Biochemist: The target is a bacterial chemotaxis protein: MYSILIADDSWLQRQLISNVLKGNGYELIEAKNGRDAVDRILKEKPDCMILDLLMPDMDGLAVLRFLKEKGLSIPVIVLSADIQNTTRIQCFELGVVDFLNKPAQNDELLKAVQKALQI

The starting minibinder is: QKKEKILKLEFKTNDDPDDDELDKDVREFAKYAQKTLGMPVTAKAFRDGNNLIIIFTFDDGSILVIIIPYD

Predicted starting complex, target first:
Amino acid sequence: MYSILIADDSWLQRQLISNVLKGNGYELIEAKNGRDAVDRILKEKPDCMILDLLMPDMDGLAVLRFLKEKGLSIPVIVLSADIQNTTRIQCFELGVVDFLNKPAQNDELLKAVQKALQI
Amino acid sequence: QKKEKILKLEFKTNDDPDDDELDKDVREFAKYAQKTLGMPVTAKAFRDGNNLIIIFTFDDGSILVIIIPYD
């Protein structure tokens, strides 16, 4: 079935997202920071990623730039706690599929994942 | 017609945060929830036996209870 990478440094946020997605039959991969997310993408090749922007060391925008530079076409859903319009525009210019505000409602998250997976 | 909304989520995880990590994450959740919903959100987290219990209380009377058993 589909595998989804959750890249977020918040333990609580990863548990909440995981609970929604496991209940809908997805496999989950967790990353606690941007470097871990990059390593997981290369090693495990998830079908899509839910990406937090505010992570230590390698932030979410840096992850997005890495994907673009490497020509990796993994679909990305950004889930962000503090949204400036410029940040939203930057994410879409870097090719993200969707941009959600924290906290996302379960239906919003599931719809974004279905959109990213084209199902 | 107004009614109380209590949402309970109970699930297991192998990842057990320390108190500082837990407190930080709970406060951040309340902070961004308040910003997005436009209403005060308060939170508390505590352990009751082997259960980690997190409660978010929203100004509209809604309550989110998260229960994580560690056995």
């Amino acid at each position: 079935m589909y595998s989804i990478l959750i890249a977020d440094d918040s333990w609580l946020q990863r548990q909440l997202i995981s609970n929604v997605l496991k209940g809908n039959g997805y496999e989950l991969i967790e990353a606690k920071n941007g470097r871990d997310a990059v390593d997981r993408i290369l090693k495990e090749k998830p079908d899509c990623m839910i990406l937090d922007l505010l992570m230590p060391d390698m932030d979410g925008l840096a992850v997005l730039r890495f994907l673009k530079e490497k020509g990796l076409s993994i679909p990305v859903i950004v889930l962000s706690a503090d949204i400036q319009n410029t940040t939203r525009i930057q994410c879409f210019e870097l090719g993200v599929v969707d941009f959600l505000n924290k906290p996302a409602q379960n239906d919003e998250l599931l719809k974004a994942v279905q959109k990213a997976l084209q199902i | 017609q107004k009614k109380e909304k209590i949402l309970k989520l109970e699930f297991k995880t192998n990842d057990d945060p320390d108190d500082d990590e837990l407190d930080k994450d709970v406060r951040e959740f309340a902070k961004y929830a308040q910003k997005t919903l436009g209403m005060p959100v308060t939170a508390k987290a505590f352990r009751d036996g082997n259960n980690l219990i997190i409660i978010f209380t929203f100004d509209d009377g809604s309550i989110l209870v998260i229960i994580i058993p560690y056995d």

Structural biologist: All structures and binding changes here are computed predictions, not measurements.

Biochemist: What happens with leucine in place of the binder's Phe11 and isoleucine in place of Ala33?

Structural biologist: Phe11, on the first strand, rests against target Gln15 and Asn19, while Ala33, on the helix, meets target Pro103. The variant underperforms badly in silico. Leu11 shifts to target Ser18 and Lys22, Ile33 finds no lasting partner, and binder Ile54 and Phe56 leave target Trp11 and Leu12. The sheet seems to slip, though neither edit can be blamed alone.

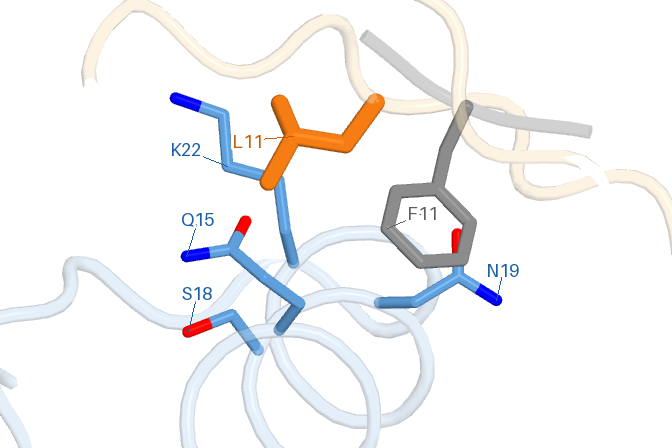
Leucine (orange) in place of binder Phe11 (gray), with target Gln15, Ser18, Asn19 and Lys22 in blue. Only one of the repeated predictions is pictured each time, with dashes for its possible hydrogen bonds; the text counts only contacts that most of the models share.

Biochemist: And arginine in place of Lys35?

Structural biologist: This binder helix lysine forms a salt bridge with target Asp82. Predicted binding is reduced. Arginine instead hydrogen-bonds to the backbone of target Ala81, and binder Thr36 loses its bond to the backbone of target Lys102, apparently a poor exchange.

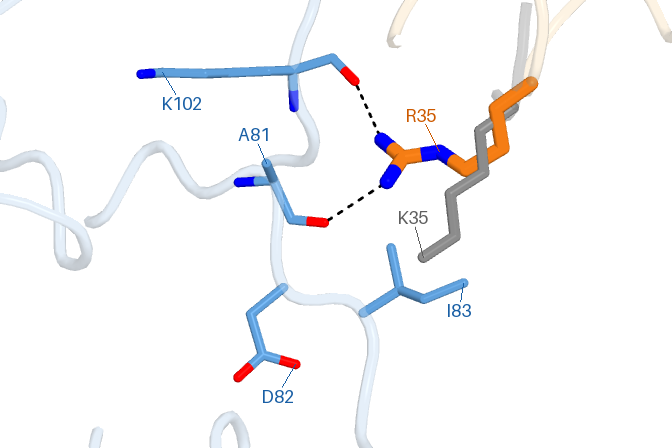
Arginine in place of binder Lys35, with target Ala81, Asp82, Ile83 and Lys102.

Biochemist: What about glutamate in place of Asp25?

Structural biologist: From the binder's helix, Asp25 touches target Ser10 and hydrogen-bonds to the backbone of target Trp11 and Leu12. Glutamate comes out far behind in the prediction. It bonds to Ser10 and Trp11 but drops the Leu12 bond, and binder Asp15 loses its salt bridge to target Arg14. The extra methylene probably misplaces the carboxylate.

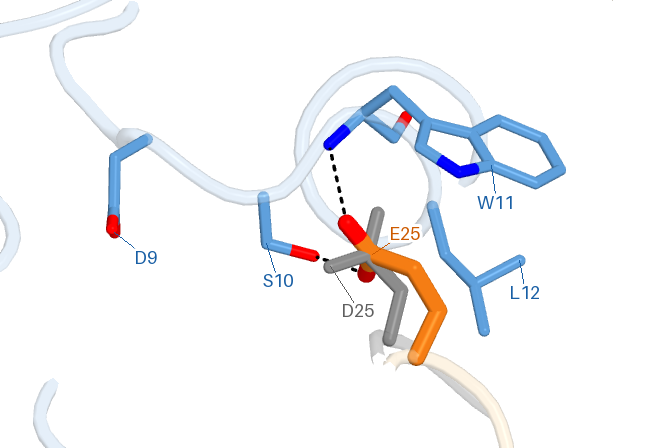
Glutamate in place of binder Asp25, with target Ser10, Trp11 and Leu12.

Biochemist: How does isoleucine in place of Phe11 fare?

Structural biologist: The binder's ring lies against target Gln15 and Asn19. Isoleucine outperforms it in silico, and this variant becomes the running best. It keeps both contacts and adds target Leu16, while binder Lys35 gains target Ile83. Unlike leucine, isoleucine branches at the beta carbon, which may suit both the strand and this surface.

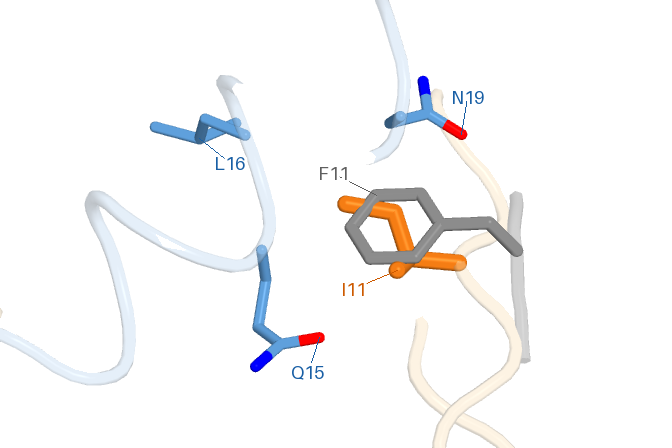
Isoleucine in place of binder Phe11, with target Gln15, Leu16 and Asn19.

Biochemist: And serine in place of Glu21?

Structural biologist: Glu21, in the binder's helix, only grazes target Trp11. Predicted binding is sharply reduced, and the binder cannot be placed reliably. So slight a contact doesn't explain that; serine may weaken the helix.

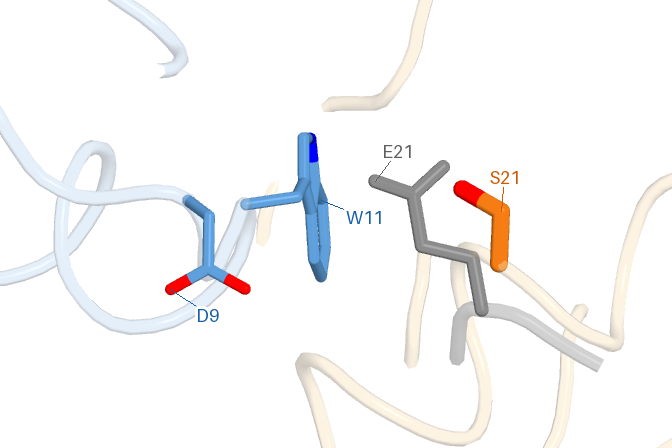
Serine in place of binder Glu21, overlaid on the earlier pose, with target Asp9 and Trp11.

Biochemist: What about isoleucine in place of Leu9, together with tyrosine in place of Phe29?

Structural biologist: Leu9, on the binder's first strand, brushes target Leu16 and Asn19; Phe29, on its helix, covers target Leu12, Leu16 and Pro103. The pair comes out ahead in the prediction and joins Ile11 in the running best. Ile9 skims Leu16, and Tyr29 keeps the old ring's partners. The contacts don't explain the gain, and neither edit can be credited separately.

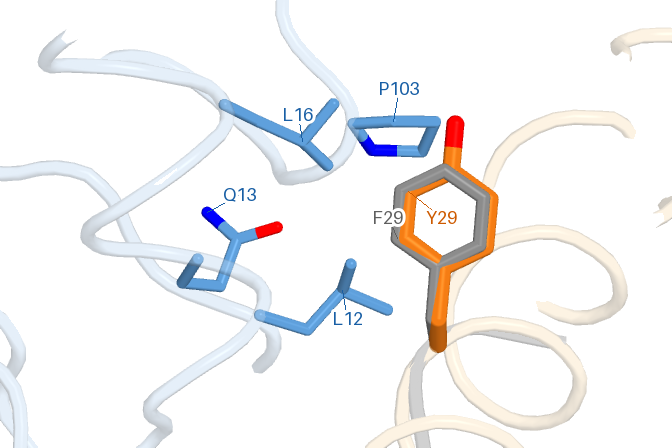
Tyrosine in place of binder Phe29, with target Leu12, Gln13, Leu16 and Pro103.

Biochemist: What does proline in place of Asp16 do?

Structural biologist: That binder loop residue has no consistent target partner. The edit is predicted to be deleterious. Proline just reaches target Trp11, but binder Thr13 leaves target Gln15 for Trp11, and binder Asp15 stops packing there. Proline's rigid backbone probably reshapes the loop.

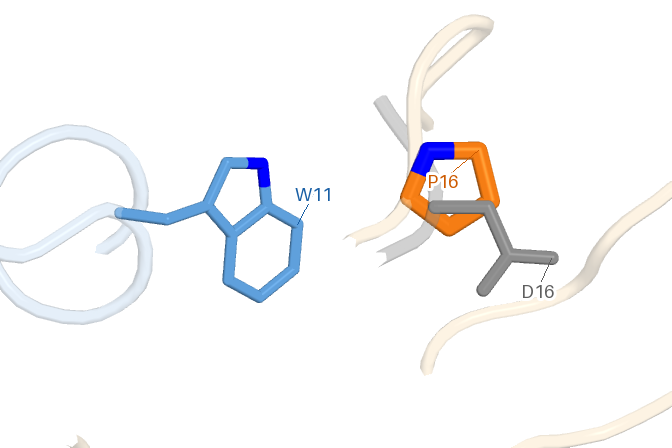
Proline in place of binder Asp16, with target Trp11.

Biochemist: And serine in place of Leu22?

Structural biologist: In the running best, this binder helix residue lightly touches target Trp11. The variant underperforms heavily in silico, with no dependable bound arrangement. Leucine may support the binder's own core in a way a small polar residue cannot.

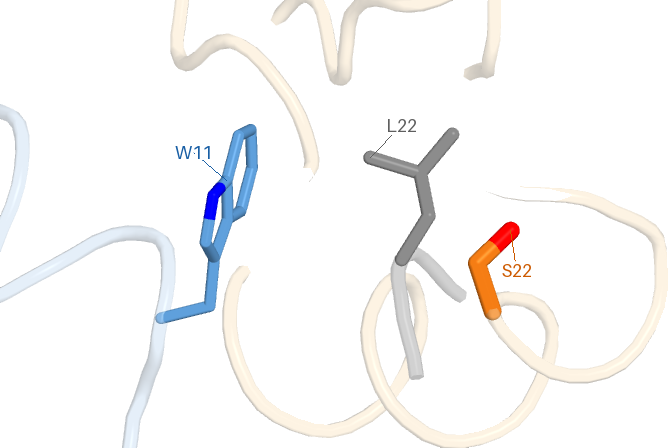
Serine in place of binder Leu22, overlaid on the earlier pose, with target Trp11.

Biochemist: How about aspartate in place of Tyr32?

Structural biologist: Tyr32, on the binder's helix, hydrogen-bonds to target Gln13 and lies against target Ala81, Lys102 and Pro103. Predicted binding is essentially unchanged, so tyrosine stays. Aspartate retains Ala81 and Lys102, and binder Lys35 gains a bond to Ala81's backbone. The ring's other contacts seem dispensable.

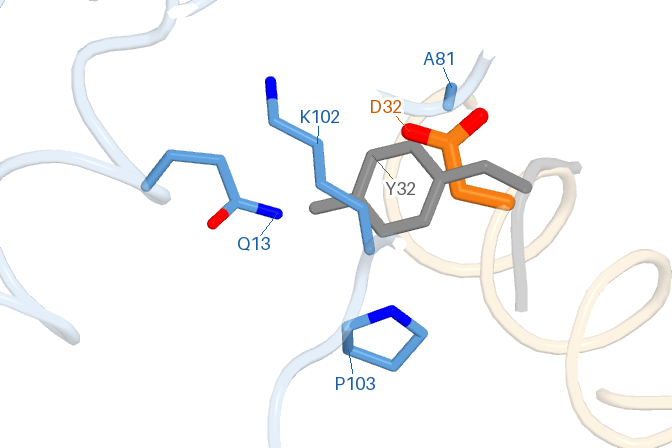
Aspartate in place of binder Tyr32, with target Gln13, Ala81, Lys102 and Pro103.

Biochemist: What happens with glutamine in place of Thr13?

Structural biologist: This binder loop threonine touches and hydrogen-bonds to target Gln15. The edit is predicted to be strongly deleterious. Glutamine makes no stable target contact, while binder Ile11 and Asp15 lose their packing against target Leu16 and Trp11, respectively. A short side chain probably anchors the loop at the spacing its neighbours need.

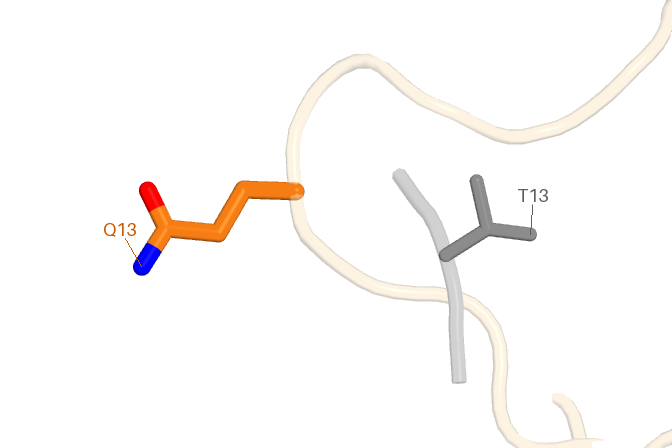
Glutamine in place of binder Thr13, with the old binder overlaid on the new pose.

Biochemist: And methionine in place of Tyr29?

Structural biologist: The binder's tyrosine spans target Leu12, Leu16 and Pro103. Methionine comes out well behind in the prediction. It keeps the leucines and adds target Gln13 but misses Pro103, and binder Tyr32 loses Gln13 and Pro103. A broad ring likely bridges this hydrophobic patch better than a flexible chain.

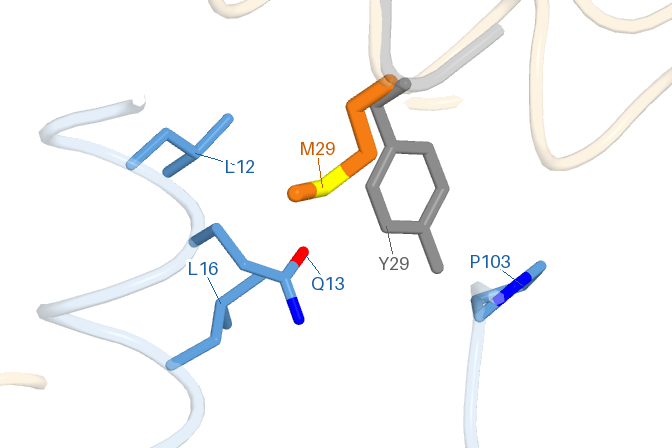
Methionine in place of binder Tyr29, with target Leu12, Gln13, Leu16 and Pro103.

Biochemist: What about tryptophan in place of Ile54?

Structural biologist: Ile54, on the binder's third strand, sits against target Trp11. Predicted binding is greatly reduced, and no trustworthy placement emerges. The bulky indole may crowd Trp11 or the binder's own core.

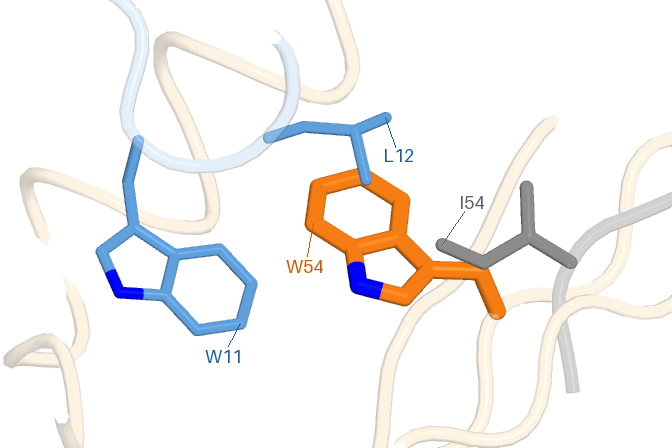
Tryptophan in place of binder Ile54, with target Trp11 and Leu12.

Biochemist: And glutamate in place of Lys12, plus arginine in place of Lys35?

Structural biologist: Lys12, in a binder loop, has no regular target contact; binder Lys35 now leans on target Ile83. This variant underperforms severely in silico. Its position on the target is uncertain, so contacts offer no explanation. The arginine was unfavorable in an earlier background, but the charge reversal may contribute too.

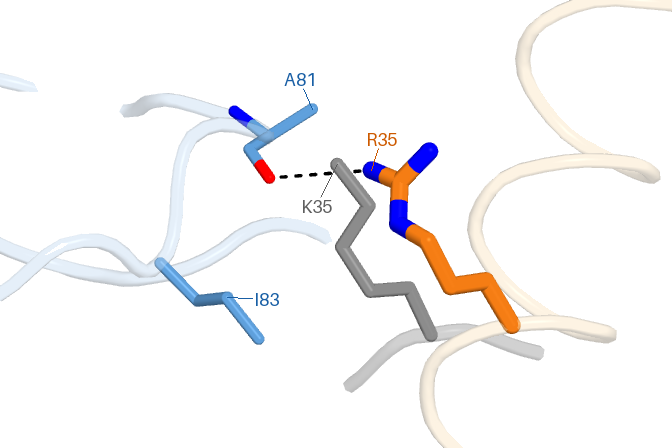
Arginine in place of binder Lys35, with target Ala81 and Ile83.

Biochemist: How does phenylalanine in place of Ala33 fare?

Structural biologist: The binder's alanine nestles against target Pro103. Phenylalanine comes out behind in the prediction. It still meets Pro103, but binder Tyr32 and Thr36 lose their hydrogen bonds to target Gln13 and the Lys102 backbone. Its bulk probably nudges the helix away.

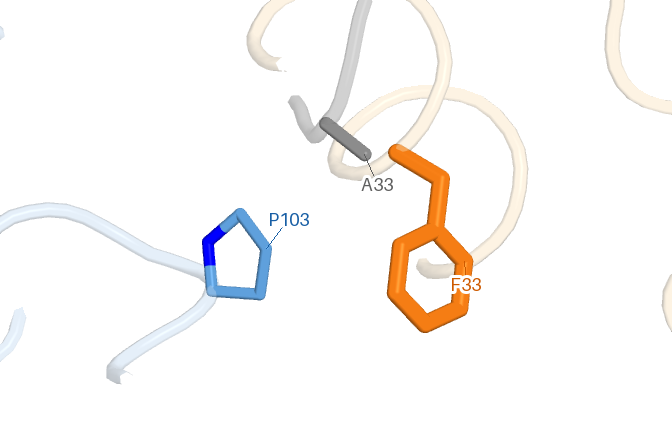
Phenylalanine in place of binder Ala33, with target Pro103.

Biochemist: What about serine in place of Glu10?

Structural biologist: Glu10, on the binder's first strand, hardly reaches target Asn19. Predicted binding is much reduced. Serine's contact is similarly faint, but binder Ile11 moves from target Gln15 and Leu16 to Lys22, and binder Ile9 takes up Gln15 and Asn19. The strand appears to slide, for reasons the contacts don't reveal.

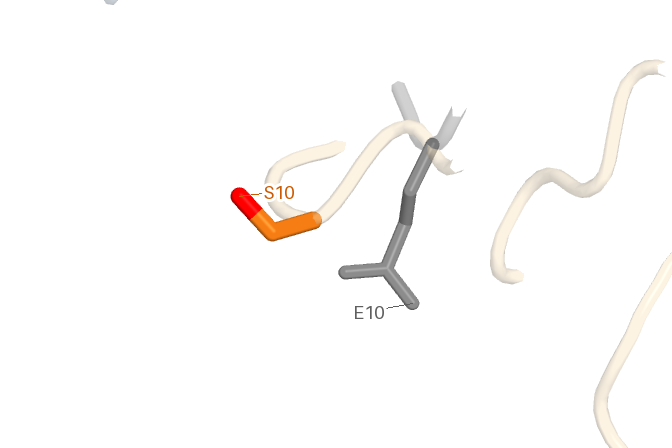
Serine in place of binder Glu10, with the old binder overlaid on the new pose.

Biochemist: And isoleucine in place of Tyr32?

Structural biologist: The binder's tyrosine contacts target Gln13, Ala81, Lys102 and Pro103. The edit is predicted to be about neutral and is not kept. Like aspartate, isoleucine holds only Ala81 and Lys102, suggesting that this position tolerates quite different chemistry.

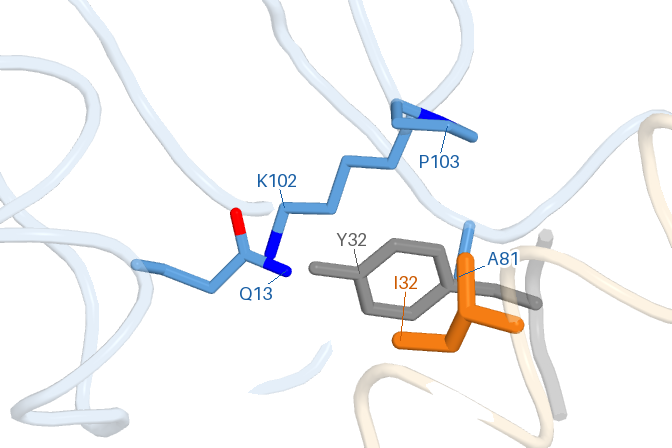
Isoleucine in place of binder Tyr32, with target Gln13, Ala81, Lys102 and Pro103.

Biochemist: Which design is best overall?

Structural biologist: The one carrying Ile9, Ile11 and Tyr29, which outperforms the start in silico: QKKEKILKIEIKTNDDPDDDELDKDVREYAKYAQKTLGMPVTAKAFRDGNNLIIIFTFDDGSILVIIIPYD

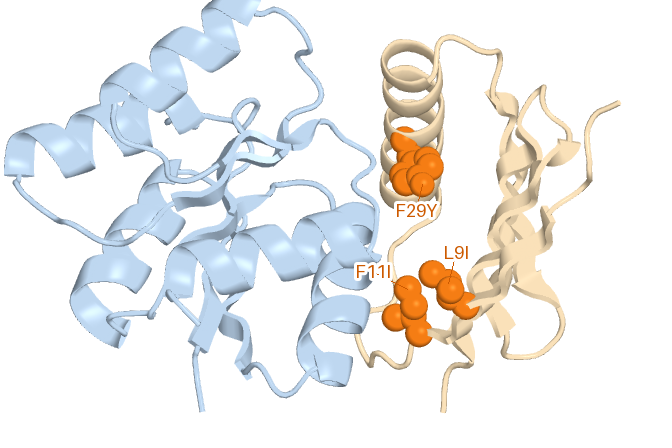
The final complex, with the target pale blue, the binder pale orange and the changed side chains as orange spheres.

Biochemist: So what does this target want from a binder?

Structural biologist: The predictions favor hydrophobic cover for target Trp11, Leu12, Leu16 and Pro103. On the binder, that means isoleucine at position 11, an aromatic ring at 29, a small residue at 33 and a medium aliphatic one at 54. They also favor short polar anchors: binder Thr13 for target Gln15, and binder Asp25 for the backbone of target Trp11 and Leu12. Binder position 32 is permissive despite its many contacts.

They disfavor lengthening those anchors, adding bulk at binder positions 33 or 54, proline at 16 and arginine at 35. Serine in place of binder Glu10, Glu21 or Leu22 is also costly in the predictions, so a residue with little target contact is not necessarily free to change.